# Fitting a nanobody to a DUF4406 protein

An arginine on a helix, with a glutamate beside it and another arginine close by, marks the surface of the target, a bacterial DUF4406 domain-containing protein.

Target sequence: MRIYVAGPMTGFPNLNFPAFHEAARRLRAAGHEVVNPAEINADPSTGWVECMRADIRELVTCDAIHLLPGWERSRGATLEVHIAKTLGFEVTTHEEVTA

Starting nanobody: QVQLQESGGGLVQPGGSLRLSCAASGSILTPHTMGWYRQDPGKGRELVALISIFGMPFYAGSVKGRFTISRDNAKNTVYLEMSSLKPEDTAVYYCNALYDTGGDLLDDFWGQGTQVTVSS

Modelled complex:
Amino acid sequence: MRIYVAGPMTGFPNLNFPAFHEAARRLRAAGHEVVNPAEINADPSTGWVECMRADIRELVTCDAIHLLPGWERSRGATLEVHIAKTLGFEVTTHEEVTA
Amino acid sequence: QVQLQESGGGLVQPGGSLRLSCAASGSILTPHTMGWYRQDPGKGRELVALISIFGMPFYAGSVKGRFTISRDNAKNTVYLEMSSLKPEDTAVYYCNALYDTGGDLLDDFWGQGTQVTVSS
């Protein structure tokens, strides 16, 4: 599957990039294609709206969304989850992948 | 100031059912998201279920198919219908409401917690 990784960046050490990269690594090792926003929006000077536009452009090409811990408090991640569920994506969480 | 008032906890036998309620007050905004977390002693809070302002639910895998979340936007109230309860569902259940005030993070508020005990 082509899987989009969603989670919070603001308020986390290193913009939570280690969590995004670890999730992408695990999902790719399981044979999935992964869209990782931390790879798309590596420049921290890029504004929120510009990042969201780039992220949503990639999100709509995916089949599933993978949710990092803390996604529920992120304004951006909750929007991405809403879009994904509306488009009929499969939804997984970190705990479900590692079960 | 936002306040959350929870009700509906209690003691129930395995296989039983409970209905939790939580009403939000103190803001003119409708909550972006409402939901429930639970906490065992010595552990952090675990997400149970969330529901968006549009009625889109999200469930933790451990409760999917057994719990149903709903909300009444006119009353700013969220409900959790719990069925097929198991001893591992024993926890303090906390209501959570998230508000969109324009920041990158939603502003969250918590209820006082209500005990659910599943025991013979």

All structures and outcomes here come from computation, not from measurements of binding. Residues are numbered sequentially along each chain, without an antibody numbering scheme. Each variant is made from, and compared with, the best design so far, called the incumbent.

## 1. G102R and L106K

What do two positive charges in CDR3, G102R and L106K, do? Together they are predicted to destabilize the complex. Neither the starting design nor this variant can be placed reliably on the target, so contacts offer no explanation.

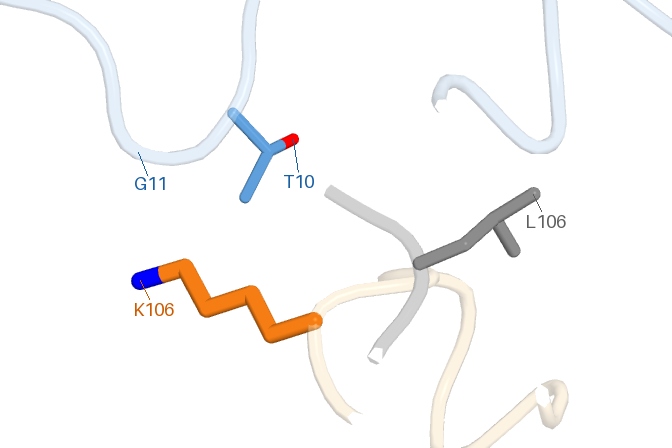
L106K near target Thr10 and Gly11, with the old binder laid onto the new pose, the old side chain gray, the new one orange and target residues blue. Each close-up shows one of several predicted models, with close polar atoms joined by dashes; the text counts only contacts that most of the models share.

## 2. D108W

How does D108W, which trades a CDR3 acid for a large aromatic ring, fare? It scores about level with the starting design, which remains the incumbent. The binding geometry is still uncertain.

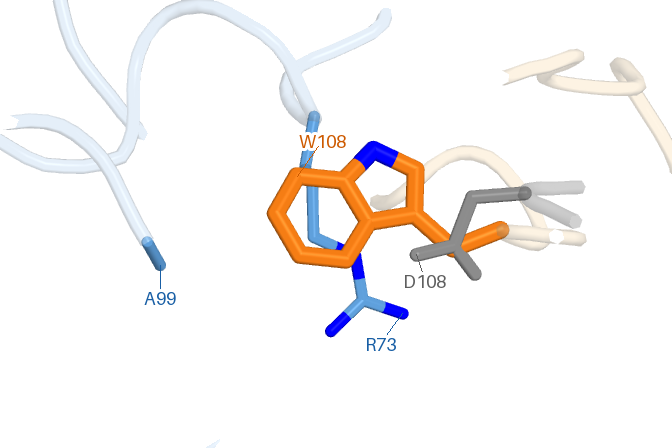
D108W with target Arg73 and Ala99.

## 3. H32Y

What follows from H32Y in CDR1? The calculation disfavors it. Tyrosine is longer than histidine, but without a dependable pose for either design, the cause is unknown.

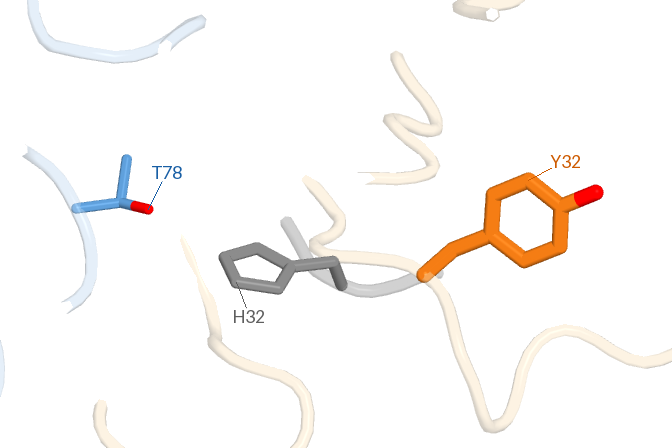
H32Y with target Thr78.

## 4. D108Q

What happens when D108Q puts an amide in CDR3? The substitution is predicted to stabilize the complex, and this variant becomes the incumbent. A credible pose emerges, with binder Gln108 lying against target Arg73. A flexible, neutral side chain may fit here better than either a short acid or a bulky ring.

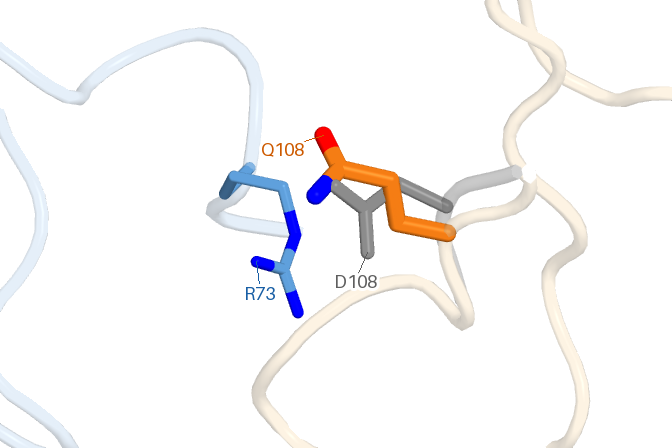
D108Q with target Arg73.

## 5. L50E and F58L

How does CDR2 respond to L50E and F58L? By the model, this variant is far less likely to bind. In the incumbent, Leu50 rests on target Trp71, and Phe58 on target Leu67, Trp71 and Val91; the variant has no reliable pose. Adding a charge and removing a ring probably suit this hydrophobic patch poorly, though their effects cannot be separated.

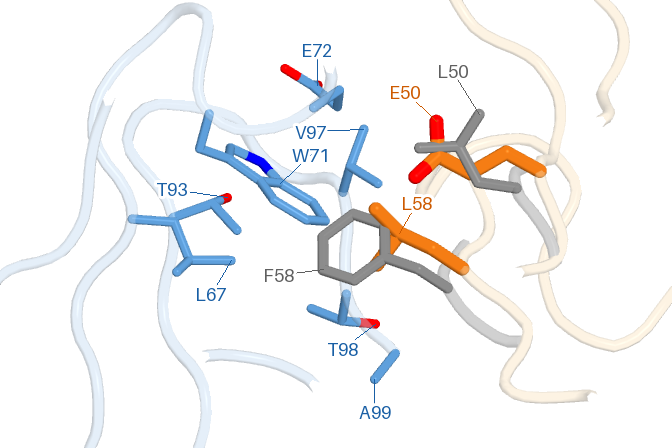
L50E and F58L with target residues including Leu67, Trp71 and Glu72.

## 6. P57A

What comes of P57A, which removes a proline from CDR2? The score hardly moves, and the incumbent stays. Both proline and alanine hydrogen-bond to target Lys85 through the binder backbone, which may explain why the side chain matters little.

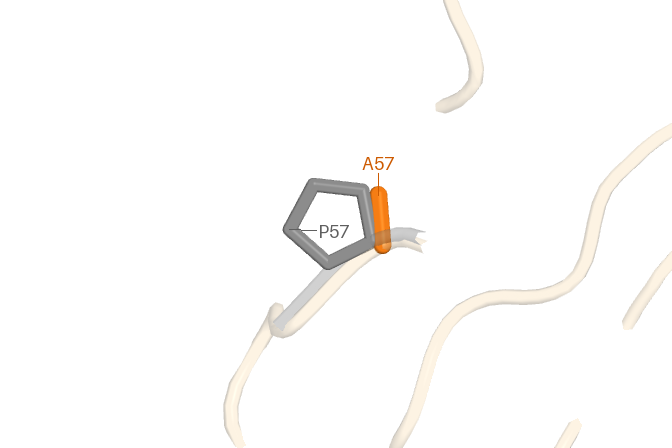
P57A, with no target residue near enough to draw.

## 7. L106D and Q108R

Where do the CDR3 substitutions L106D and Q108R leave the design? It is far inferior by the score. Binder Leu106 had hydrogen-bonded through its backbone to target Arg73 and nestled against target Arg73 and Arg75, while binder Gln108 also touched Arg73. The pose now becomes uncertain. Lost leucine packing or repulsion between arginines could each contribute.

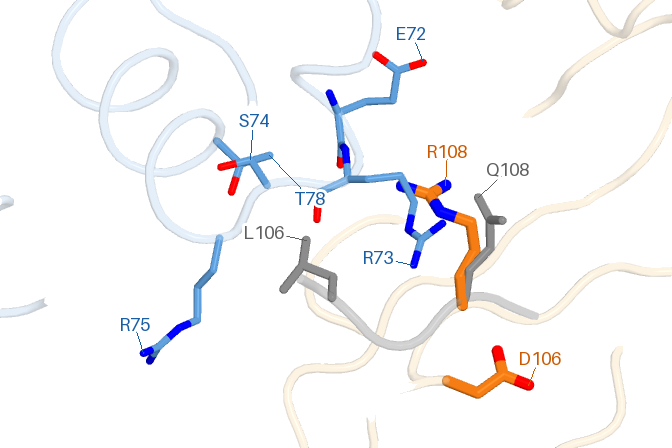
L106D and Q108R laid onto the earlier design's pose, with target Glu72, Arg73, Ser74, Arg75 and Thr78.

## 8. M56L

What is the effect of M56L in CDR2? Predicted stability is essentially unchanged, so methionine stays. Binder Met56 touches target His82 and Lys85, whereas leucine keeps only His82. The lysine contact appears to contribute little.

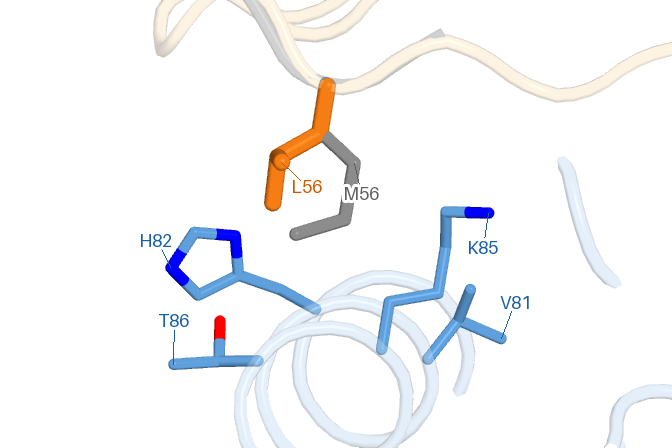
M56L with target Val81, His82, Lys85 and Thr86.

## 9. L105D

How is L105D, a new acid in CDR3, received? It is disfavored by the calculation. Binder Leu105 had leaned on target Arg73, and with aspartate the model finds no trustworthy pose. Arginine offers a hydrocarbon stem as well as a charge, and nonpolar contact may be what counts here.

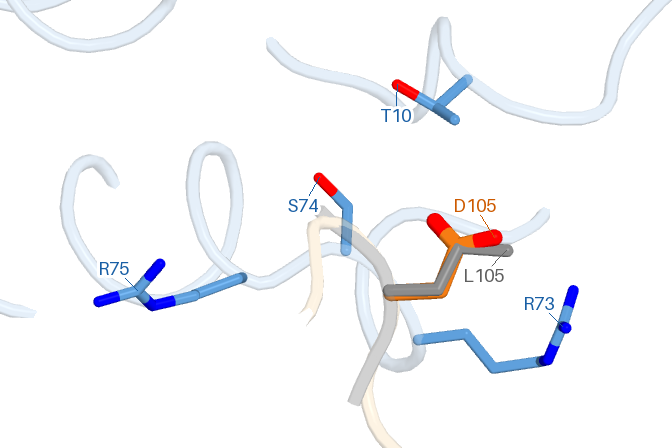
L105D with target Thr10, Arg73, Ser74 and Arg75.

## 10. S52D and L98K

What results from pairing S52D in CDR2 with L98K in CDR3? The variant is superior by the score, and both substitutions join Gln108 in the incumbent.

Binder Ser52 had no consistent partner, while Asp52 hydrogen-bonds to target His82. Binder Leu98 only grazed target Glu72 and Arg73, while the longer Lys98 packs against both, perhaps helped by the glutamate's opposite charge. Either substitution, or both, could account for the gain.

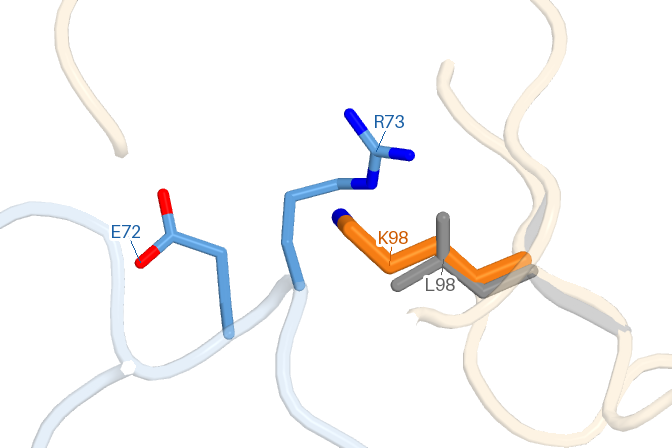
L98K with target Glu72 and Arg73.

## 11. F54G and L105D

What if F54G in CDR2 accompanies L105D in CDR3? The pair is predicted to destabilize the complex. Glycine gives up the packing of binder Phe54 on target His82. Binder Asp105 replaces leucine packing with a salt bridge to target Arg73, but binder Leu106 loses packing and a backbone hydrogen bond to that arginine, and binder His32 leaves target Thr78. The salt bridge apparently cannot repay these losses.

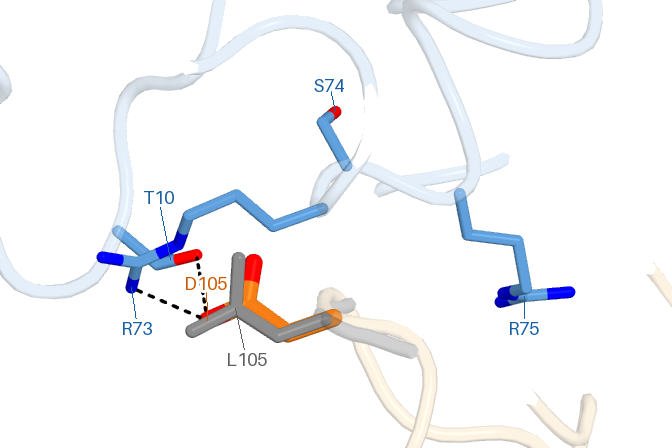
L105D with target Thr10, Arg73, Ser74 and Arg75.

## 12. H32W

How does a larger CDR1 ring, from H32W, compare? The model rates this variant more likely to bind, making it the incumbent. Binder His32 rested against target Thr78; Trp32 hydrogen-bonds to that threonine and lies against target Arg75.

Elsewhere, binder Asp100 gains a salt bridge to target Arg75, binder Asp104 shifts from target Thr10 to Trp48, and binder Leu50 loses touch with target Glu72. Since tyrosine was disfavored here, albeit in an earlier design, the benefit may depend on the indole's particular shape and hydrogen-bond donor.

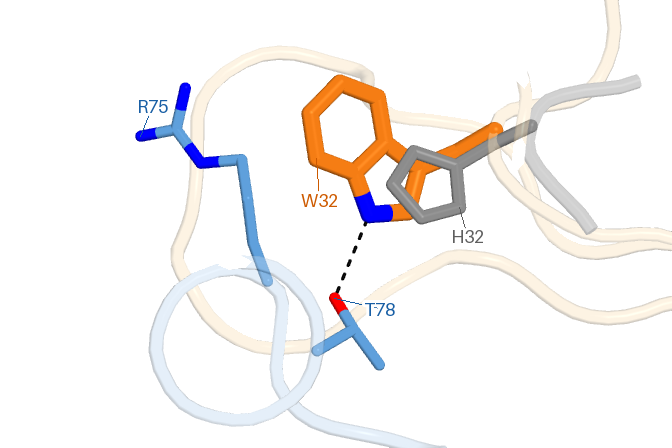
H32W with target Arg75 and Thr78.

## 13. Q108W

What does Q108W do in CDR3? It is strongly disfavored by the calculation. Tryptophan touches target Arg73 as glutamine did, but binder Lys98 loses that arginine and binder Trp32 loses target Arg75. Binder Asp104 also gives up its hydrogen bond to target Trp48 and returns to target Thr10. The bulky ring seems to keep its own contact at the expense of others.

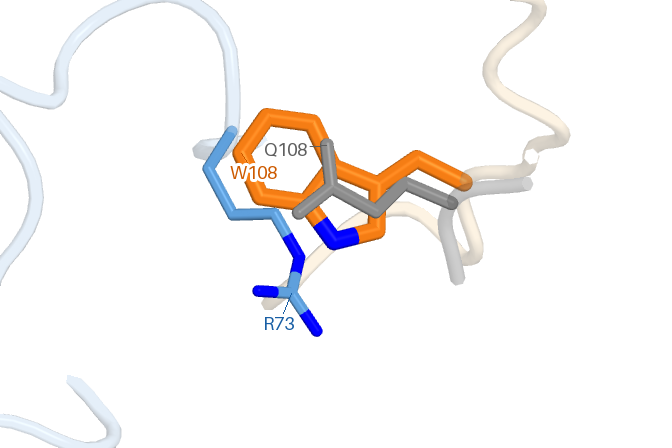
Q108W with target Arg73.

## 14. F58H and Q108W

How do F58H in CDR2 and Q108W in CDR3 behave together? The variant is inferior to the incumbent by the score. Binder Trp108 still meets target Arg73. Compared with phenylalanine, binder His58 keeps target Trp71, loses Leu67, and adds packing and a hydrogen bond to Lys85, which also bonds to the backbone of binder Pro57. The setback is smaller than with Q108W alone, suggesting that histidine partly compensates.

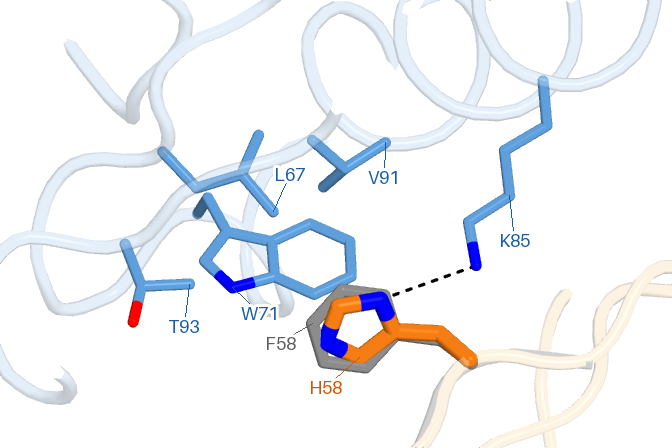
F58H with target Leu67, Trp71, Lys85, Val91 and Thr93.

## 15. D107E and Q108W

What about the adjacent CDR3 substitutions D107E and Q108W? They are predicted to destabilize the complex greatly. Neither acid at binder position 107 engages the target steadily, and Trp108 retains the contact with target Arg73. Packing is lost between binder Tyr37, Lys98 and Asp104 and target Glu72, Arg73 and Ser74, respectively. Q108W alone does similar damage, so D107E need not be responsible.

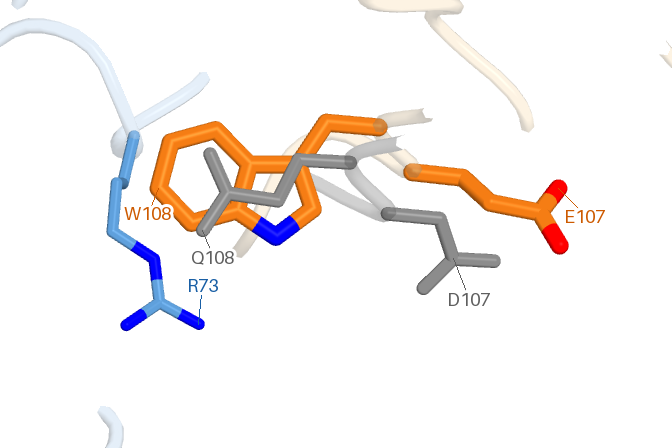
D107E and Q108W with target Arg73.

## 16. G103N and Q108W

How does CDR3 respond to G103N with Q108W? Binding is much less likely, by the model. Binder Gly103 made a backbone hydrogen bond to target Arg75, which asparagine merely brushes. Binder Trp108 stays on target Arg73, but binder Trp32 leaves target Arg75, and binder Asp104 exchanges hydrogen bonds to target Trp48 and Ser74 for contact with Thr10. Glycine may suit the loop's shape, although Q108W could explain the drop by itself.

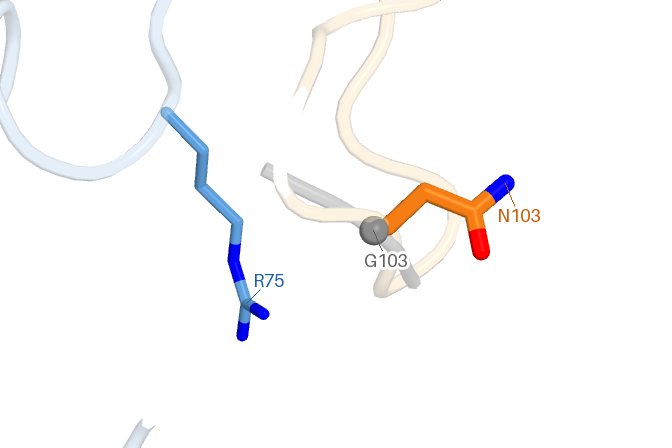
G103N with target Arg75.

## The resulting design

The best design is variant 12, carrying H32W, S52D, L98K and D108Q. It is far superior to the start by the score, and its interface is predicted with moderate confidence.

Final sequence: QVQLQESGGGLVQPGGSLRLSCAASGSILTPWTMGWYRQDPGKGRELVALIDIFGMPFYAGSVKGRFTISRDNAKNTVYLEMSSLKPEDTAVYYCNAKYDTGGDLLDQFWGQGTQVTVSS

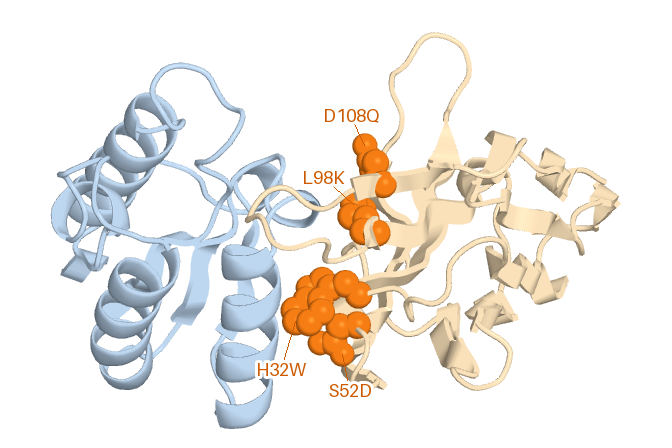
The whole final complex, with the target pale blue, the binder pale orange and side chains that differ from the start as orange spheres.

## What this target wants

The predictions favor a binder that surrounds target Arg73 and Arg75. Against Arg73, they prefer binder leucines at 105 and 106 and a neutral glutamine at 108. Around Arg75, they favor a tryptophan at binder position 32, supported by Asp100 and the backbones of Gly102 and Gly103. Binder Asp104 extends this network to target Trp48, Ser74 and Gly76.

In CDR2, the favored design covers target Leu67 and Trp71 with hydrophobic Leu50 and Phe58, and meets target His82 with Asp52, Phe54 and Met56. Binder Asp52 is favored as a pair with Lys98, which joins framework Tyr37 at target Glu72. Leucine at binder position 56 and alanine at 57 are tolerated.

The calculations argue against tryptophan in place of binder Gln108, aspartate at 105 and tyrosine at 32. Charges at binder positions 50 or 106 and loss of the rings at 54 or 58 also look unfavorable, though that evidence comes only from paired substitutions. Near these arginines, the predictions favor keeping existing packing over trading it for an opposite charge.